The target is a YdhG-like domain-containing protein from Acholeplasmataceae, possibly a single domain of it.

Target sequence: MKLNSVLEYLETLDSKTKNKIITLRNTILNFDSRITETISYNMPAYKINKAILYYFVYKNHIGIYPHGEAINYFKEELKNYKCSKGAIQIPIDDEIPLELIVKILDFNIKTLENKEL

Starting minibinder sequence: MSKKEKKELKKEFSEAFDMFADYFINYDFDSEEEARKIYKDMVDDFFERFGINDPEVRKILRKEMKKVFKKIMKIKKELKKKAQ

A model of the two together, with the target as the first chain:
């Protein structure tokens, strides 16, 4: 289904998963007032000029897509999750590691700030 | 497009590829036609992100990205067979 907003996306989720995603969404949006929310690549997307995080819910996992060097930088903290260069898979029944997600956001934002704007 | 811009495009495509693969392998589409339509929209989002507006450049990139999409969907079929 083609999505037009994150609020529309939230309505596609069952209530347990929706509550977990609402908590994740609020954590992201509250971390830095410069973060804006949109749909990009048909997923919830969070940007400061450039996208710093995407996520999407599947039957068996939640995909977290931070892009950039974050997955390699946090590889020790991520060692128990299935990861690739661009994707983190959080098992659907696990708690979302919100503290680690905040560290990833902070890392990505600082990486953007080190580039001249 | 500059050499630096091409290098960044290649890196962003590689990272987007992992995200696209996770999406298309794991999302339960009603049909392959639905998956193809969504993939085409994702390619458009990619072009918008990088300011790629030249129709000839877009045509070449769509052709190459379509090959990548077909590879992802083939992997999805093989994984469904193993899970059965």
């Amino acid at each position: 289904m083609k999505l037009n907003s994150v609020l529309e996306y939230l309505e596609t989720l069952d209530s347990k998963t929706k509550n977990k995603i609402i908590t994740l969404r609020n954590t992201i949006l509250n971390f830095d007032s410069r973060i804006t929310e949109t749909i990009s690549y048909n997923m919830p997307a969070y940007k400061i000029n450039k996208a710093i995080l995407y996520y999407f819910v599947y039957k068996n996992h939640i995909g977290i897509y931070p892009h950039g060097e974050a997955i390699n930088y946090f590889k020790e903290e991520l060692k128990n999750y299935k990861c690739s260069k661009g994707a983190i898979q959080i098992p659907i029944d696990d708690e979302i590691p919100l503290e680690l997600i905040v560290k990833i956001l902070d890392f990505n934002i600082k990486t953007l700030e080190n580039k001249e704007l | 497009m500059s050499k630096k811009e091409k290098k960044e495009l290649k890196k962003e495509f590689s990272e987007a590829f992992d995200m696209f693969a996770d999406y298309f392998i794991n999302y339960d589409f009603d049909s392959e036609e639905e998956a193809r339509k969504i993939y085409k929209d994702m390619v458009d989002d990619f072009f918008e992100r990088f300011g790629i507006n030249d129709p000839e450049v877009r045509k070449i990139l769509r052709k190459e990205m379509k090959k990548v999409f077909k590879k992802i969907m083939k992997i999805k079929k093989e994984l469904k067979k193993k899970a059965q």

All structures and binding outcomes here are computed predictions, and none has been measured experimentally.

The first variant is D18R+Y23V+D41A. In the starting binder, D18 hydrogen-bonds to target S84 and the backbone of K85 and G86. Y23 hydrogen-bonds to target N42 and lies against M43, F56 and Y58, while D41 forms a salt bridge with target K2. The modelled interaction gets much weaker. R18 only rests against target K85, V23 hardly reaches M43 and Y58, and A41 touches K2 without a charge to pair with it. Any of these losses could matter, and the starting binder remains the working design.

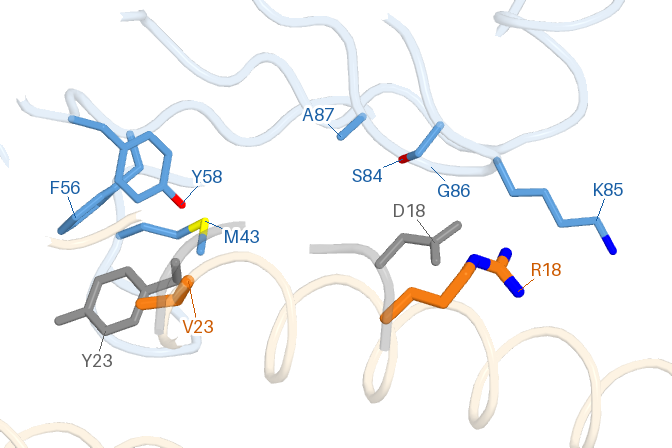
D18R and Y23V near target M43, F56, Y58 and S84 to A87, with old side chains in gray, new ones in orange and target residues in blue. Dashes in these pictures mark polar contacts in a single prediction; the text counts only contacts that most of the models share.

D18S alone shortens the first-helix side chain that bonds to the target's S84 to G86 loop. Predicted binding is about the same. Serine keeps a hydrogen bond to the backbone of target G86 and gives up the others, so the full aspartate network seems dispensable. The working design keeps D18.

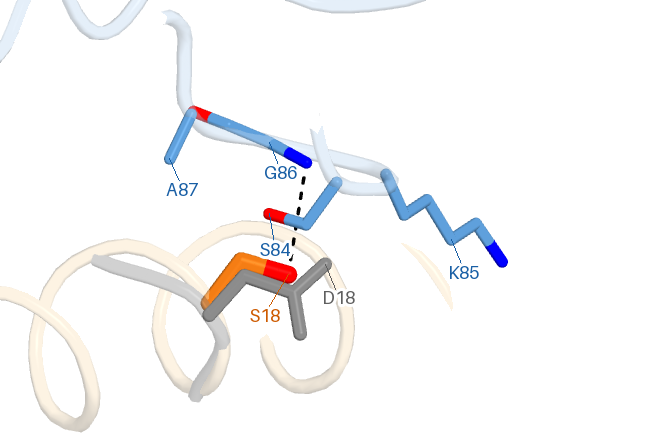
D18S beside target S84, K85, G86 and A87.

R49L, on the binder's second helix, replaces an arginine that hydrogen-bonds to target Y54 and sits near the like charge of target K50. The modelled interaction weakens sharply. Leucine still touches Y54 but cannot hydrogen-bond, and binder D18 loses hold of target S84. Removing a possible repulsion is not enough, perhaps because this position needs a polar partner for the target. R49 stays.

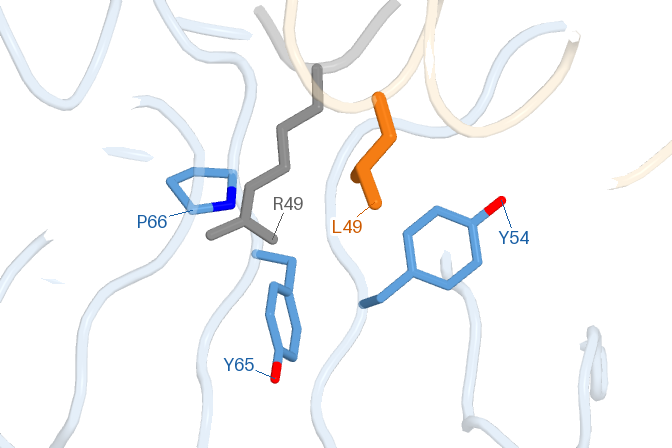
R49L near target Y54, Y65 and P66, with the old binder laid onto the new pose.

F46Y adds a hydroxyl to a binder ring that sits against target Y41. The predicted interaction is far weaker, and the variant cannot be placed on the target with confidence. There are no reliable contacts to interpret, although a snug, nonpolar site with no room for a hydroxyl would fit the result. F46 is retained.

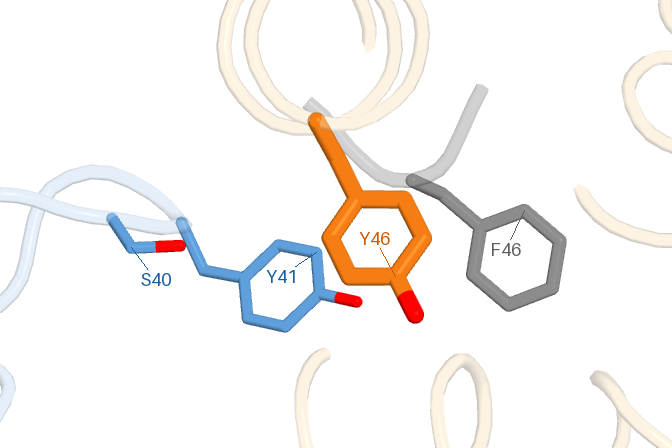
F46Y near target S40 and Y41, with the variant laid onto the earlier design's pose.

D45E lengthens a second-helix acid that touches target Y41 and hydrogen-bonds to its backbone. The modelled interaction gets stronger. Glutamate keeps both contacts and also reaches target S40, packing against it and forming a hydrogen bond. The extra methylene probably lets the carboxylate engage more of this stretch of the target. This variant becomes the working design.

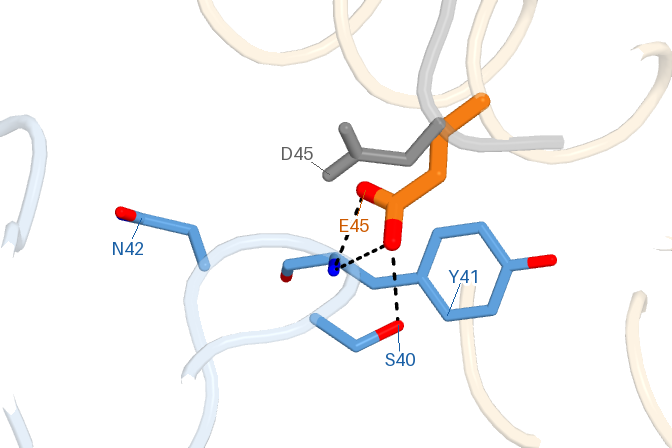
D45E beside target S40, Y41 and N42.

F20Y+E45S+R49K changes binder residues clustered around target S40 and Y41. F20 lies against Y41, E45 bonds to S40 and the Y41 backbone, and R49 now bonds to S40 while sitting near target K47. Predicted binding falls steeply. Y20 still meets target Y41, but S45 and K49 only graze the target, and the salt bridge from binder D41 to target K2 disappears. The lost hydrogen bonds are a plausible cause, though the substitutions cannot be judged separately. None is kept.

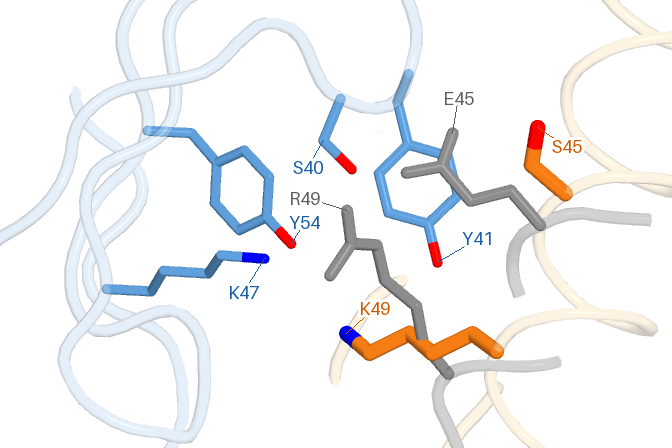
E45S and R49K near target S40, Y41, K47 and Y54.

E34L replaces a second-helix glutamate that hydrogen-bonds to the backbone of target M1. The modelled interaction is essentially unchanged. Leucine only brushes M1, which suggests that this bond to the target's chain end contributes little. The working design keeps E34.

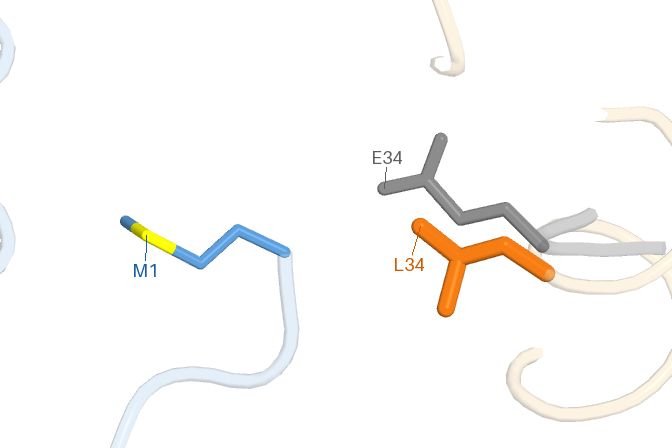
E34L beside target M1.

D18E extends the binder acid that bonds to target S84 and the backbone of K85 and G86. There is no real change in predicted strength. Glutamate keeps the S84 bond and touches G86 but loses the backbone bonds. As with serine, a partial set of loop contacts appears sufficient. D18 stays.

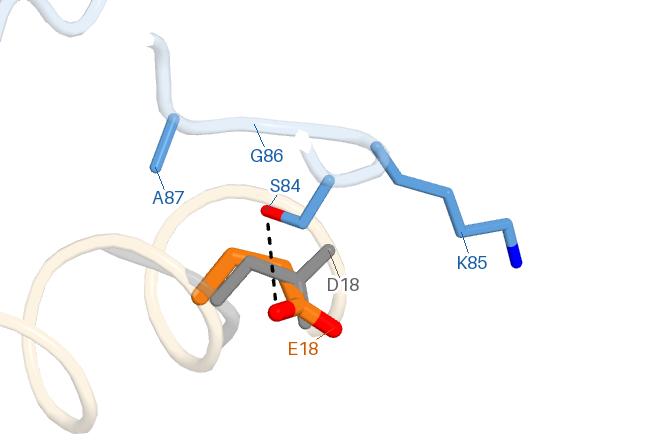
D18E beside target S84, K85, G86 and A87.

E45W puts a large aromatic ring in place of the binder glutamate that engages target S40 and Y41. The modelled interaction becomes much weaker. Tryptophan touches and hydrogen-bonds to target Y41, but the S40 contacts are gone. Binder F46 also loses target Y41, and binder D41 loses target K2. The bulk probably disturbs its neighbours while failing to replace the carboxylate, and E45 is retained.

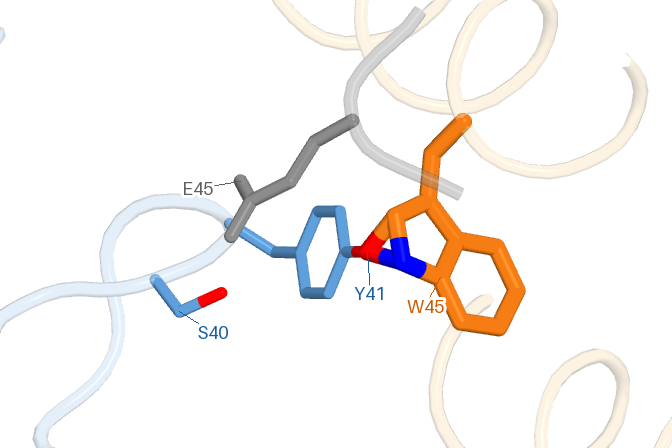
E45W beside target S40 and Y41.

The next variant is F20Y+Y23A+D41N. Binder F20 touches target Y41, Y23 covers target M43, F56 and Y58 and bonds to N42, and D41 pairs with target K2. Predicted binding is far weaker, and no dependable binding arrangement emerges. Removing the ring at 23 is a candidate explanation, since the valine variant also fared badly. However, both variants also neutralize D41, and F20Y has likewise appeared in another much weaker variant. The working design is unchanged.

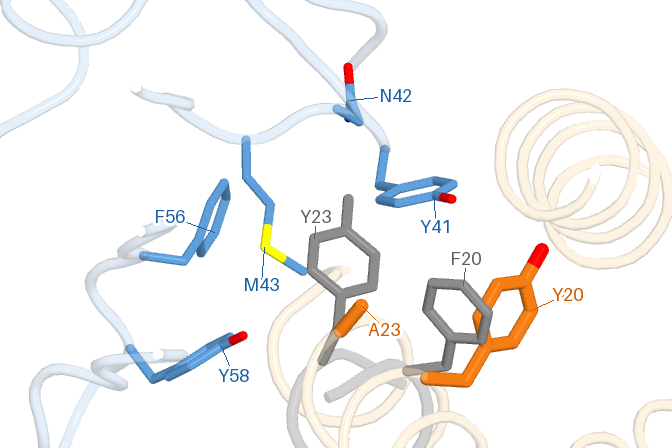
Y23A and F20Y near target Y41, N42, M43, F56 and Y58, with the variant laid onto the earlier design's pose.

A16L+Y23H+R49D spans the binder's first and second helices. A16 has no consistent target contact, Y23 lies across target M43, F56 and Y58 and bonds to N42, and R49 bonds to target S40 near K47. The modelled interaction strengthens. L16 lightly touches target Y41, H23 preserves the ring contacts and adds a bond to target Y58, and D49 hydrogen-bonds to target Y41. Binder I38 also comes against target N42. Aspartate may help by keeping a polar contact while removing positive charge near the target's lysines, but its share is not isolated. All three substitutions enter the working design.

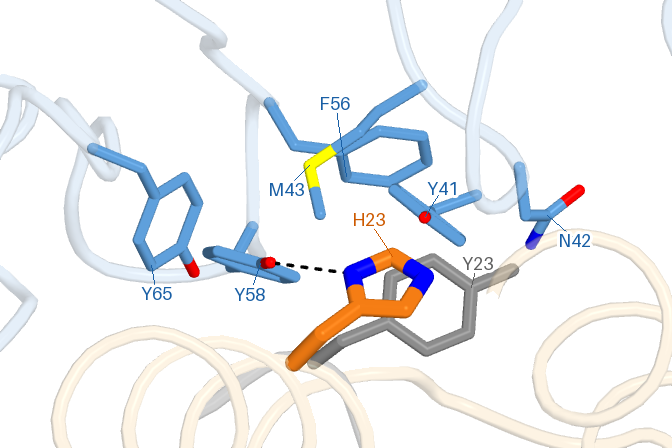
Y23H among target Y41, N42, M43, F56, Y58 and Y65.

E15D shortens a first-helix acid that rests against target G68 and K85. The predicted interaction holds at about the same level. Aspartate makes only glancing contact with target G68, E69, K85 and G86, so close packing here seems to matter little. E15 stays.

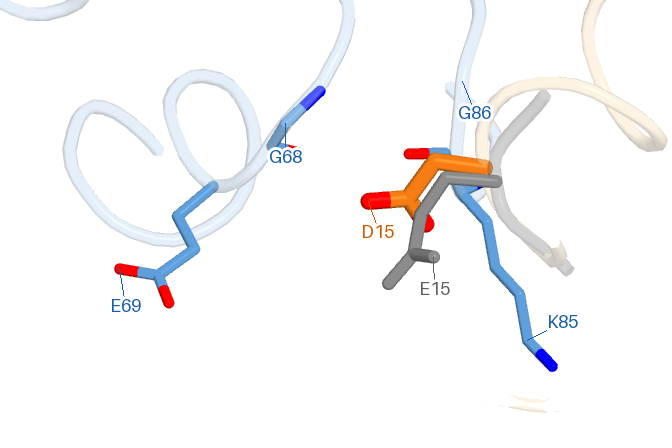
E15D near target G68, E69, K85 and G86.

In D18N+M19I+K81A, binder D18 starts out bonded to the target's S84 to G86 loop, and M19 nestles among target Y41, M43, Y54 and Y65. K81, on the third helix, has no lasting target contact. The modelled interaction gets weaker. N18 only touches target K85, I19 retains Y54 and Y65 but loses Y41 and M43, and A81 remains away from the interface. Salt bridges gained elsewhere do not compensate. Shorter, branched isoleucine may fill this site less well than methionine, though it is not the only change. The variant is set aside.

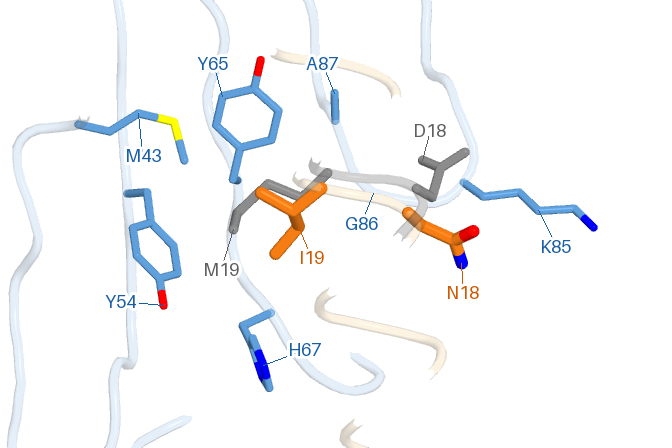
M19I and D18N near target M43, Y54, Y65, H67 and K85 to A87.

E15D+D18N+N26Y alters the binder's first helix, where E15 touches target G68 and K85, D18 bonds to the S84 to G86 loop, and N26 lies against target Y58 and H61. Modelled binding comes out about level with the working design. D15 touches target H67 and bonds to the G68 backbone, while N18 again only contacts K85. Y26 keeps the asparagine's contacts and adds a hydrogen bond to target Q89. Either each substitution is tolerated or gains offset losses, and none is carried forward.

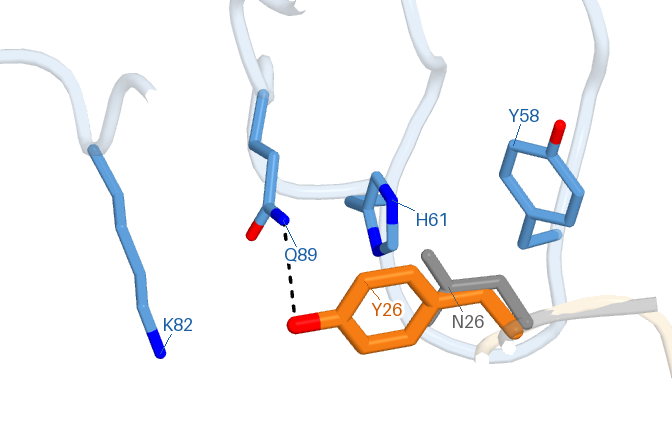
N26Y near target Y58, H61, K82 and Q89.

H23Y restores the binder's original tyrosine, replacing a histidine that bonds to target N42 and Y58 and lies on M43, F56 and Y58. Predicted strength hardly moves. Tyrosine keeps the packing without either hydrogen bond, suggesting that the ring is what counts. It also implies that the earlier gain from A16L+Y23H+R49D comes mainly from A16L, R49D or both. H23 stays.

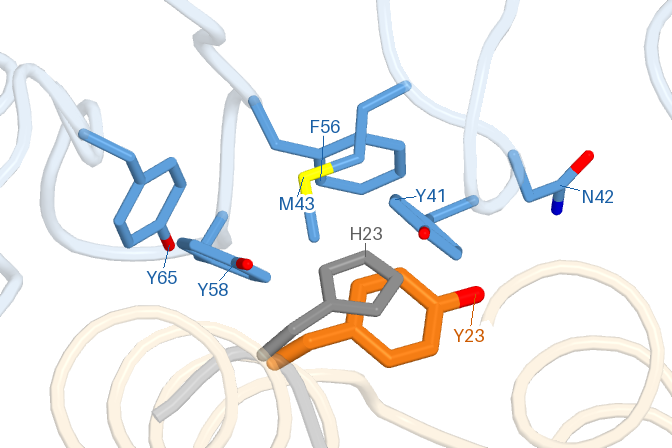
H23Y among target Y41, N42, M43, F56, Y58 and Y65.

D18N+M19I+N26Y combines substitutions at binder D18, bonded to the target's S84 to G86 loop, M19, seated among target Y41, M43, Y54 and Y65, and N26, next to target Y58 and H61. The modelled interaction is weaker. N18 touches only target K85, and Y26 again bonds to Q89. I19 picks up target G86 but again loses Y41 and M43, while binder E15 loses its contacts. Because D18N and N26Y were tolerated alongside E15D, M19I is the likeliest cause, although it is never tested alone. The working design stands.

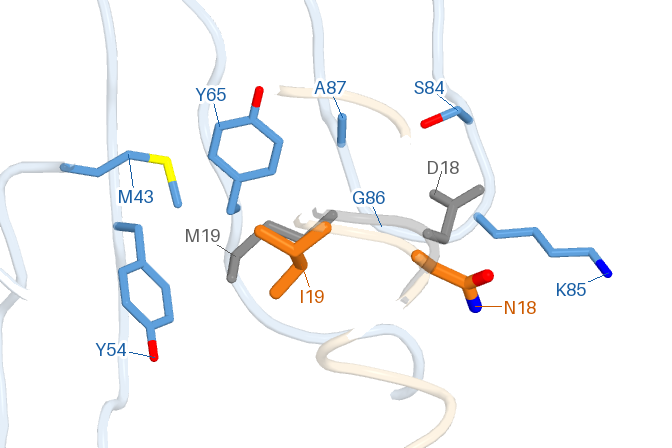
M19I and D18N near target M43, Y54, Y65 and S84 to A87.

The best design overall carries A16L+Y23H+D45E+R49D. Its interface is confidently modelled, and it is predicted to bind more strongly than the starting binder.

Final sequence: MSKKEKKELKKEFSELFDMFADHFINYDFDSEEEARKIYKDMVDEFFEDFGINDPEVRKILRKEMKKVFKKIMKIKKELKKKAQ

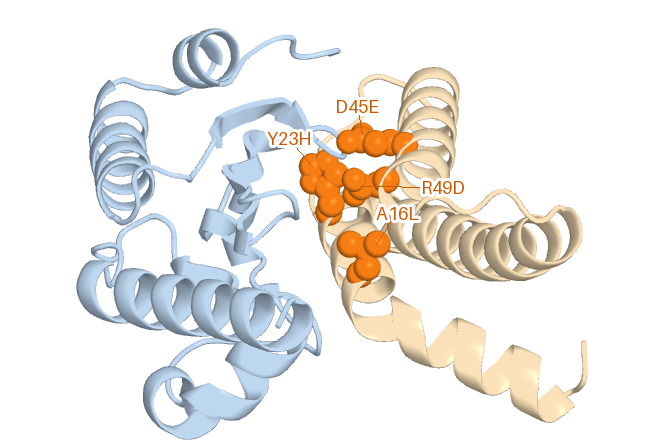
The whole final complex, with the target in pale blue, the binder in pale orange and the side chains that differ from the start as orange spheres.

The predictions favor a binder that surrounds target Y41 with nonpolar side chains, here M19, F20, M42 and F46. Phenylalanine is strongly preferred to tyrosine at binder position 46. Flexible methionine appears better than isoleucine at 19, where it also reaches target M43, Y54 and Y65. Binder position 23 accepts either histidine or tyrosine over target M43, F56 and Y58, whereas smaller side chains appear only in much weaker combinations.

Beside this nonpolar core, the predictions favor polar contacts with target S40 and Y41. Glutamate at binder position 45 gives the only gain traced to a single substitution. Aspartate at 49 and leucine at 16 are favored together, with their separate contributions unresolved. Binder positions 15, 18 and 34 tolerate the single substitutions tried, and 26 accepts tyrosine in one combination.

The clearest things to avoid are tryptophan at binder position 45, tyrosine at 46 and leucine at 49. F20Y, M19I, and removal of the ring at 23 or the charge at 41 also call for caution, though the evidence against them comes only from combined substitutions.